# Substitutions in a nanobody against a hydrogenase maturation protease

The target was a bacterial hydrogenase maturation protease: MSDSDVRPIVIGLGNPILTDDAIGWRVADVVRNALAPDLQVDIVQVCLGGLSLAEMLVDYHRAIIIDAIMTRDGQPGTVYHLHLTDLPGTLNSASAHDTNLTTALNALRRLGAVVPADGAIEFVAIEAQDVLTFSETCTPAVEASIPSAANTVLRLLGGDSSAS

The starting nanobody, numbered sequentially rather than by an antibody scheme: QVQLVESGGGLVQPGGSLRLSCAASGFTLSDHLMSWVRQAPGEGFEWVSSITVNGNTFDGDSAKGRFTTSRDDAKNTLYLQMSNLQPEDTGVYYCATEELIGPRQVEISWGQGTQVTVSS

This is the structural model for those sequences.
Amino acid sequence: MSDSDVRPIVIGLGNPILTDDAIGWRVADVVRNALAPDLQVDIVQVCLGGLSLAEMLVDYHRAIIIDAIMTRDGQPGTVYHLHLTDLPGTLNSASAHDTNLTTALNALRRLGAVVPADGAIEFVAIEAQDVLTFSETCTPAVEASIPSAANTVLRLLGGDSSAS
Amino acid sequence: QVQLVESGGGLVQPGGSLRLSCAASGFTLSDHLMSWVRQAPGEGFEWVSSITVNGNTFDGDSAKGRFTTSRDDAKNTLYLQMSNLQPEDTGVYYCATEELIGPRQVEISWGQGTQVTVSS
């Protein structure tokens, strides 16, 4: 490939029947429907973690992961923009996805796989209130955050075109 | 201070139309994503529709084909044009905007809501 026309991947993480744990899927749907027709982006929704998630990043140079987060004092519905390197400074309280991803990426790199650099892996994280109750609808604050989270992803996808 | 004031709600018959307004103060509405969210009696909140800084709209499933979100930048006002209203559209409709609370953190600010009642 002599062309640097490499598309990013957007991954909506979560479980669509566990209330706020559906947020990644909900936001990914909004992003998919709102993309400009000529913007080349792969968008997937999965309930994965660890090595399985890291394997989805193989042969991508940039990734945006949309996920629920629960922090000690966070307000439900708060939208965060984070890099993979920011996650150790943001204490995990309920997201198992984060604890395995860095290890899995390092293992893949040692095996010769091409994955995005840590600084090119970004998260749009939404502070969840309830990820345990069976429900297909989010809590009020998280429901209201969907368009803001989607807009954040869209800005990231369209905000830096100077590399082209 | 960010403030959002909804108006235009009321009682309509099934099949009717309403236009909701949301007057914004303390910020420039066109610099932010703006949203409509509703809560029906006995149900959770449901995102209805949003408009981006660039003027593109995102619609939730319930709004598709019936509701149109727009804004008037000169009046700093958001609108929701609702048509073919049905009893299940009854609820309190809220205007919401994102509010920057840190360099990489956004919270949602809400208005007080306006009641829409669809009843024969």

All structures and effects on binding were computed with a model, and none was measured.

## 1. Arginine 104 to leucine

The binder bearing arginine 104 to leucine underperformed the baseline, the starting design, in predicted binding. In CDR3, Arg104 had paired backbones with the target's His81, packed against it, hydrogen-bonded to His83 and formed a salt bridge with Asp86. Leucine cannot make those polar side-chain contacts, a possible reason, although the variant could not be placed reliably.

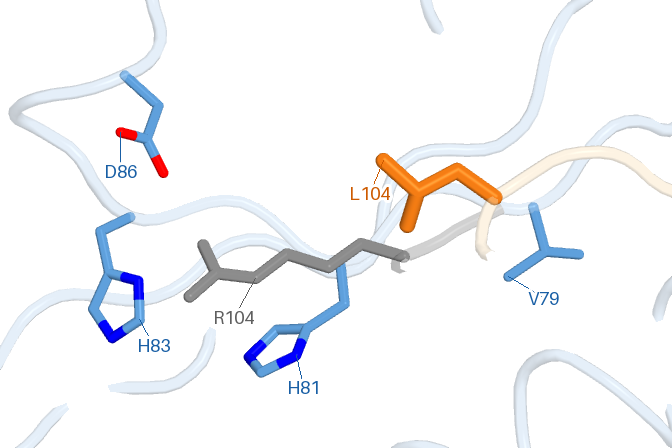
Arginine 104 to leucine, with the old side chain gray, the new one orange, and target residues including His81, His83 and Asp86 blue. Throughout, dashed lines are the polar contacts of just the one model drawn; a bond that most other predictions lack is treated as absent in the text.

## 2. Leucine 33 to aspartate

The leucine 33 to aspartate substitution compromised predicted affinity. Leu33, in CDR1, had rested against Pro147 and Ser148 on a target helix. No trustworthy complex emerged, but burying a charge in place of a hydrocarbon was probably costly.

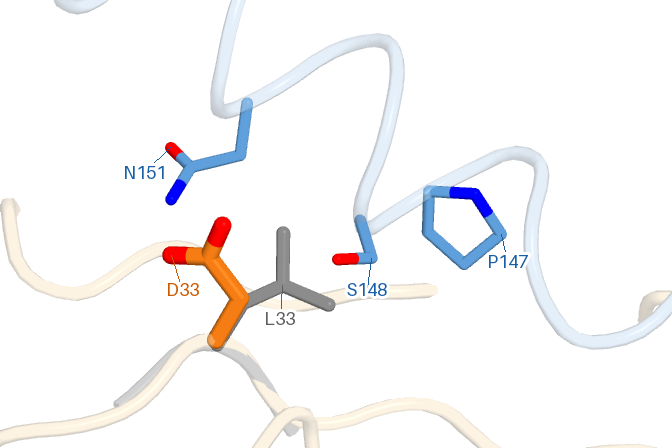
Leucine 33 to aspartate, overlaid on the earlier pose, beside target Pro147, Ser148 and Asn151.

## 3. Valine 106 to threonine

Relative to the baseline, valine 106 to threonine was predicted to bind worse. Val106 of CDR3 had met the target's strand residue Val79 through both packing and a backbone hydrogen bond. Threonine trades a methyl for a hydroxyl, which may have suited that nonpolar neighbor less well, though its position was uncertain.

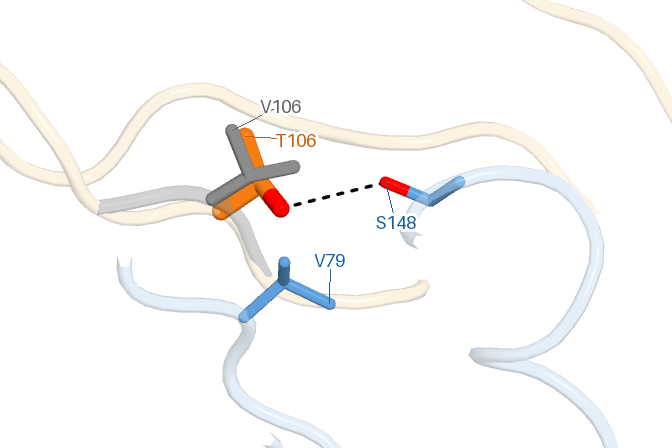
Valine 106 to threonine, with target Val79 and Ser148.

## 4. Isoleucine 108 to asparagine

When it came to isoleucine 108 to asparagine, modelled binding got worse. The binder's Ile108, also in CDR3, had lain against target Ala144 and Ser145. The variant gave no dependable structure, but a polar amide was plausibly a poor cover for alanine's methyl group.

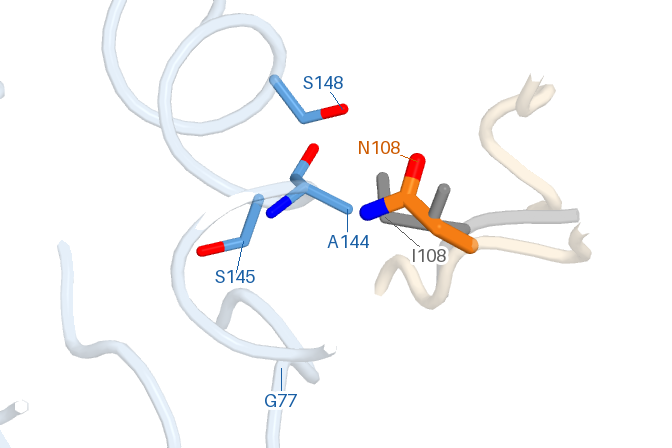
Isoleucine 108 to asparagine, near target Ala144, Ser145 and Ser148.

## 5. Glutamate 107 to glutamine

The interaction made by the glutamate 107 to glutamine variant gained predicted strength over the baseline. Glu107 in CDR3 had simply packed against target Gln75 and Thr78, whereas glutamine kept that packing and hydrogen-bonded to both. An amide can donate hydrogen bonds as well as accept them, which likely helped. Gln107 was carried forward.

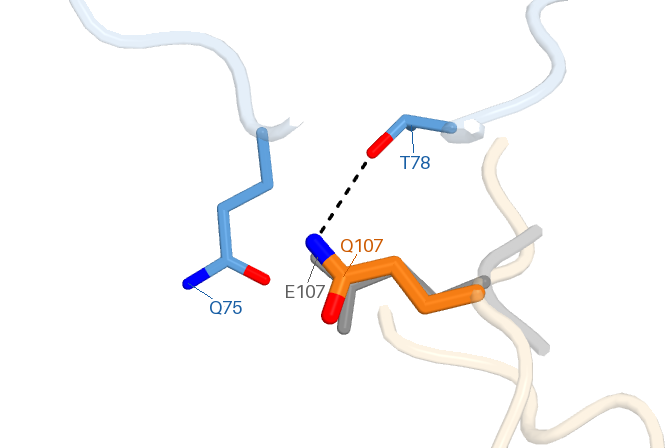
Glutamate 107 to glutamine, with target Gln75 and Thr78.

## 6. Isoleucine 108 to methionine

With isoleucine 108 to methionine, computed affinity diminished versus the new baseline. Isoleucine's packing on target Ala144 and Ser145 gave way to glancing contact with Ala144 and Ser148. The binder's Phe58 also lost target Leu154, although its Thr52 and Glu98 gained contacts. Together with the asparagine result, this suggested a preference for a branched hydrophobic side chain.

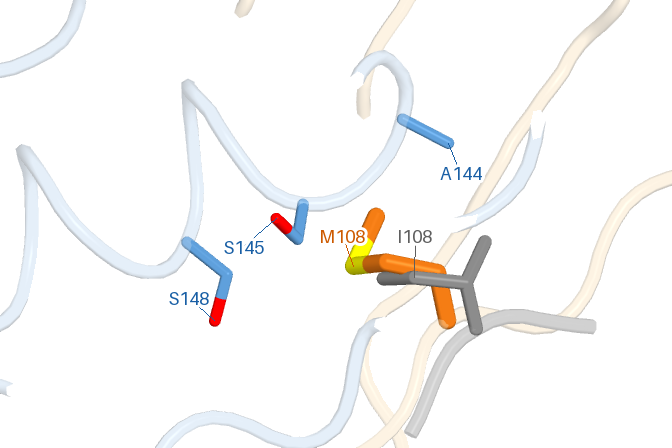
Isoleucine 108 to methionine, beside target Ala144, Ser145 and Ser148.

## 7. Valine 106 to threonine, with Gln107 present

The binder bearing valine 106 to threonine fell short of the updated baseline in the prediction. This time the contacts could be read: Thr106 kept the backbone bond to target Val79 and added a hydrogen bond to Ser148, but no longer packed against Val79. The new bond apparently did not repay the lost packing.

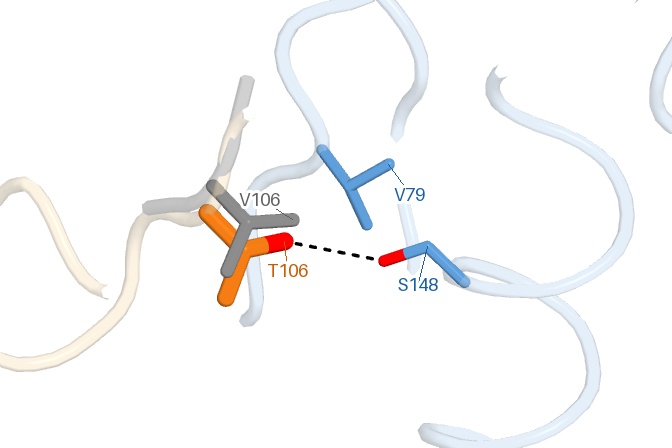
Valine 106 to threonine, near target Val79 and Ser148.

## 8. Threonine 52 to asparagine

The threonine 52 to asparagine substitution boosted predicted affinity. Thr52, in CDR2, had only grazed the target's helical Asn151, while asparagine formed a hydrogen bond with it. Carrying the polar group farther from the backbone probably closed the gap. Asn52 joined Gln107 in the baseline.

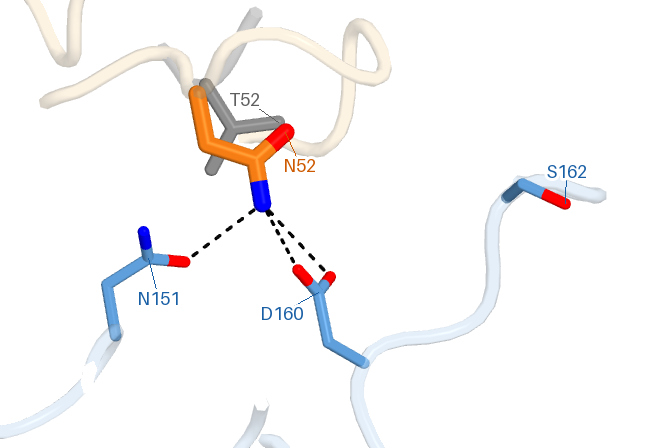
Threonine 52 to asparagine, with target Asn151, Asp160 and Ser162.

## 9. Serine 50 to arginine

Relative to the baseline, serine 50 to arginine was expected to bind far worse. The small Ser50 of CDR2 had sat directly against target Pro147. Arginine may have been too bulky for that space, though no reliable arrangement was found to confirm it.

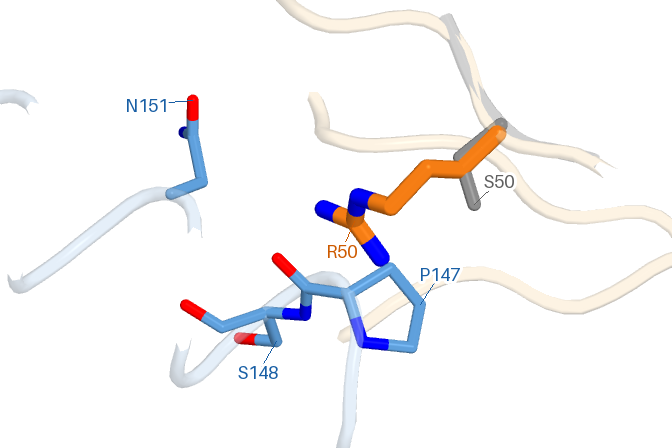
Serine 50 to arginine, overlaid on the earlier pose, near target Pro147, Ser148 and Asn151.

## 10. Serine 50 to asparagine

As for serine 50 to asparagine, computed binding got much worse, and the binder's placement was uncertain. Even a modestly larger, neutral side chain was poorly tolerated, which pointed to limited room beside target Pro147 more than to charge.

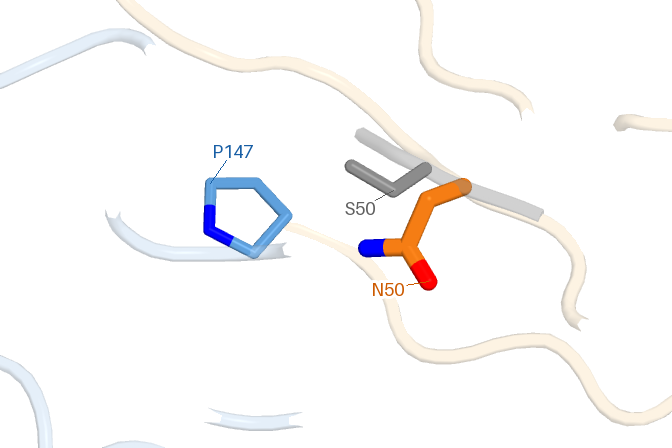
Serine 50 to asparagine, beside target Pro147.

## 11. Asparagine 56 to leucine

The modelled interaction of the asparagine 56 to leucine variant gained strength over the baseline. Asn56 in CDR2 had hydrogen-bonded to Asp160 in a target loop, and leucine instead packed against Asp160 and Ser162. The binder's Asn52 and Asn54 gained hydrogen bonds to the Asp160 backbone, and Asn54 another to target Ser161.

Better seating of this loop seemed to outweigh two lost contacts, binder Ile108 with target Ser145 and binder Trp110 with target Pro140. Leu56 was kept.

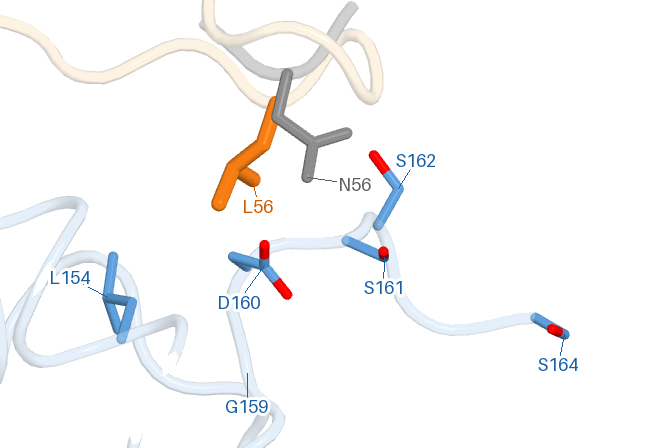
Asparagine 56 to leucine, with target Asp160, Ser161 and Ser162.

## 12. Glutamate 98 to threonine

With glutamate 98 to threonine, predicted affinity fell sharply below the baseline. Glu98 of CDR3 had hydrogen-bonded to target Ser148. Threonine was perhaps too short to reach that partner, but the variant's structure was too uncertain to tell.

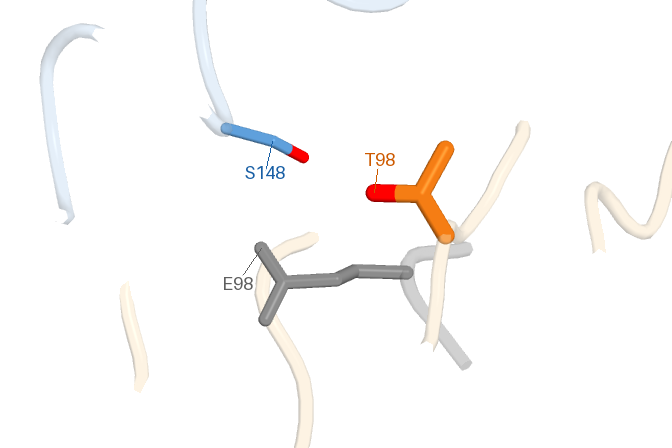
Glutamate 98 to threonine, overlaid on the earlier pose, with target Ser148.

## 13. Serine 50 to arginine, with Leu56 present

The binder bearing serine 50 to arginine greatly underperformed the baseline in computed binding, again without a credible bound structure. Having Leu56 in the binder evidently did not relieve the presumed crowding against target Pro147.

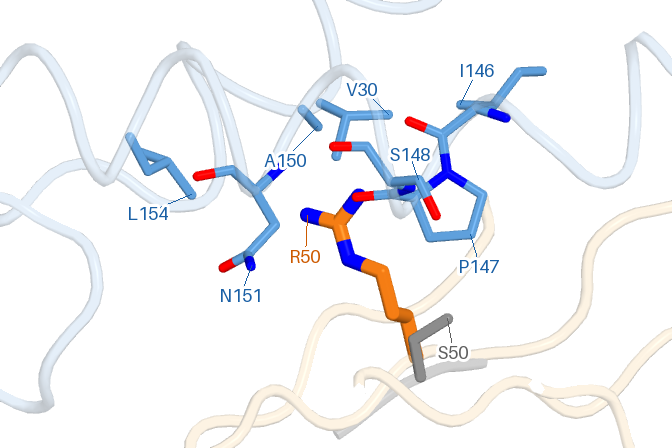
Serine 50 to arginine, overlaid on the earlier pose, among target Ile146, Pro147, Ala150 and Asn151.

## 14. Arginine 104 to threonine

The arginine 104 to threonine substitution left predicted affinity about the same. In this baseline, Arg104 already lacked its salt bridge to target Asp86. Threonine kept the backbone bond with target His81 but gave up the packing there and the bond to His83, while binder Gln107 lost its bond to target Gln75.

Arginine's side-chain contacts thus seemed dispensable here, and leucine's earlier loss may have reflected its hydrophobicity or the different baseline. Arg104 stayed.

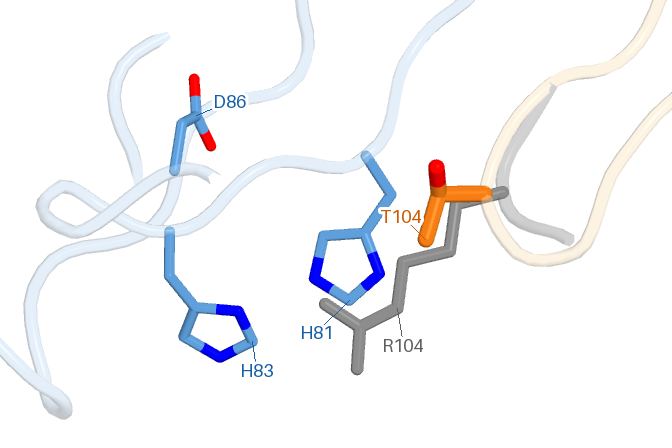
Arginine 104 to threonine, with target His81, His83 and Asp86.

## 15. Phenylalanine 58 to aspartate

Relative to the baseline, phenylalanine 58 to aspartate was predicted to bind much more weakly. The ring of Phe58, in CDR2, had covered target Ala34, Pro147, Asn151 and Leu154. The variant could not be positioned with confidence, but a small charged group was presumably ill suited to this largely nonpolar patch.

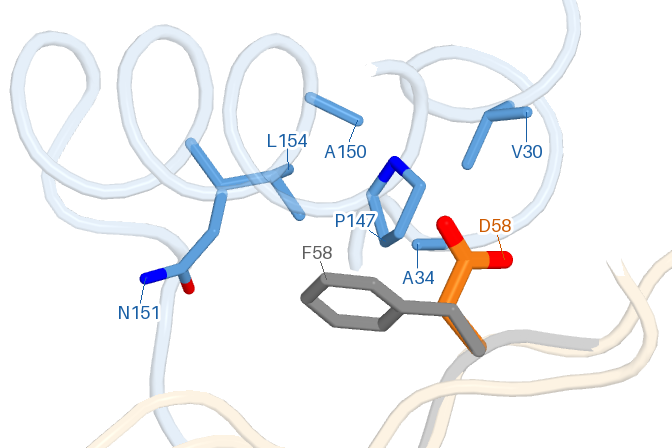
Phenylalanine 58 to aspartate, overlaid on the earlier pose, near target Ala34, Pro147, Asn151 and Leu154.

## 16. Leucine 56 to threonine

When it came to leucine 56 to threonine, modelled binding got far worse. Threonine still packed against target Asp160 and Ser162 and even hydrogen-bonded to Asp160. However, binder Asn54 lost its hold on target Ser161, and binder Phe58 no longer packed against target Pro147. Both asparagine and threonine bonded to Asp160 yet trailed leucine, suggesting that support for neighboring contacts mattered more.

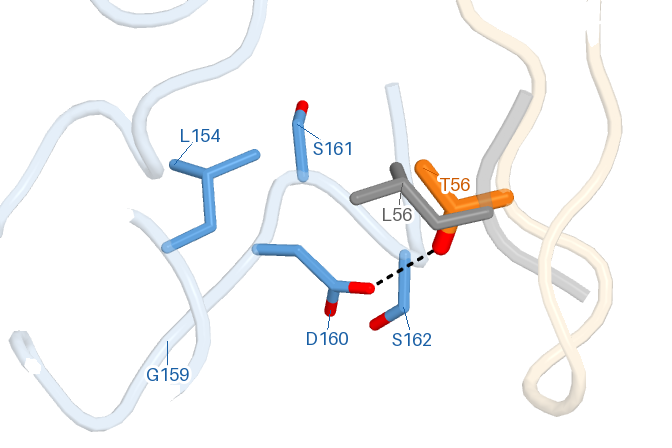
Leucine 56 to threonine, beside target Asp160, Ser161 and Ser162.

## 17. Arginine 104 to lysine

With arginine 104 to lysine, the baseline's predicted affinity was roughly retained. Lysine preserved the backbone bond and packing with target His81 and lost the hydrogen bond to His83. As with threonine, that bond appeared to matter little, and the baseline kept Arg104.

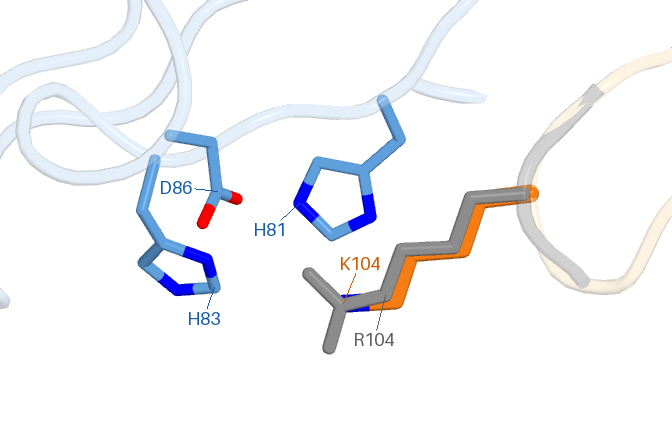
Arginine 104 to lysine, with target His81, His83 and Asp86.

## The final design and what the predictions favored

The best design combined glutamate 107 to glutamine, threonine 52 to asparagine and asparagine 56 to leucine. It was predicted to bind far better than the start, with moderate confidence in the modelled interface.

Its sequence: QVQLVESGGGLVQPGGSLRLSCAASGFTLSDHLMSWVRQAPGEGFEWVSSINVNGLTFDGDSAKGRFTTSRDDAKNTLYLQMSNLQPEDTGVYYCATEELIGPRQVQISWGQGTQVTVSS

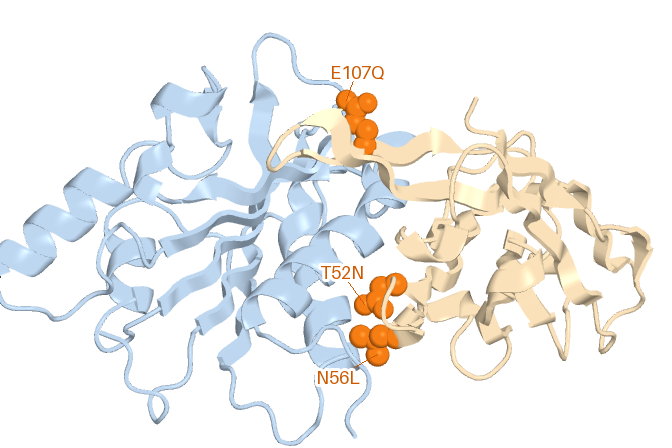
The final complex, with the target pale blue, the binder pale orange and the side chains that differ from the start as orange spheres.

Against the target's helices, the predictions favored hydrophobic binder residues at Leu33, Phe58 and Ile108, a small Ser50 beside target Pro147, and Glu98 reaching target Ser148. The binder's framework residues Val37, Phe45, Trp47 and Trp110 also packed on this face but were never varied.

Along the target's strand, they favored backbone pairing through binder positions 104 and 106, with valine at 106 and an amide at 107. Position 104 accepted arginine, lysine or threonine. Toward target Asn151 and the loop around Asp160, they favored the binder's hydrogen-bonding Asn52 alongside a nonpolar Leu56.

The binder changes to avoid, by these predictions, were aspartate at 33 or 58, larger residues at 50, threonine at 56, 98 or 106, leucine at 104, and asparagine or methionine at 108. Added hydrogen bonds did not reliably make up for lost packing.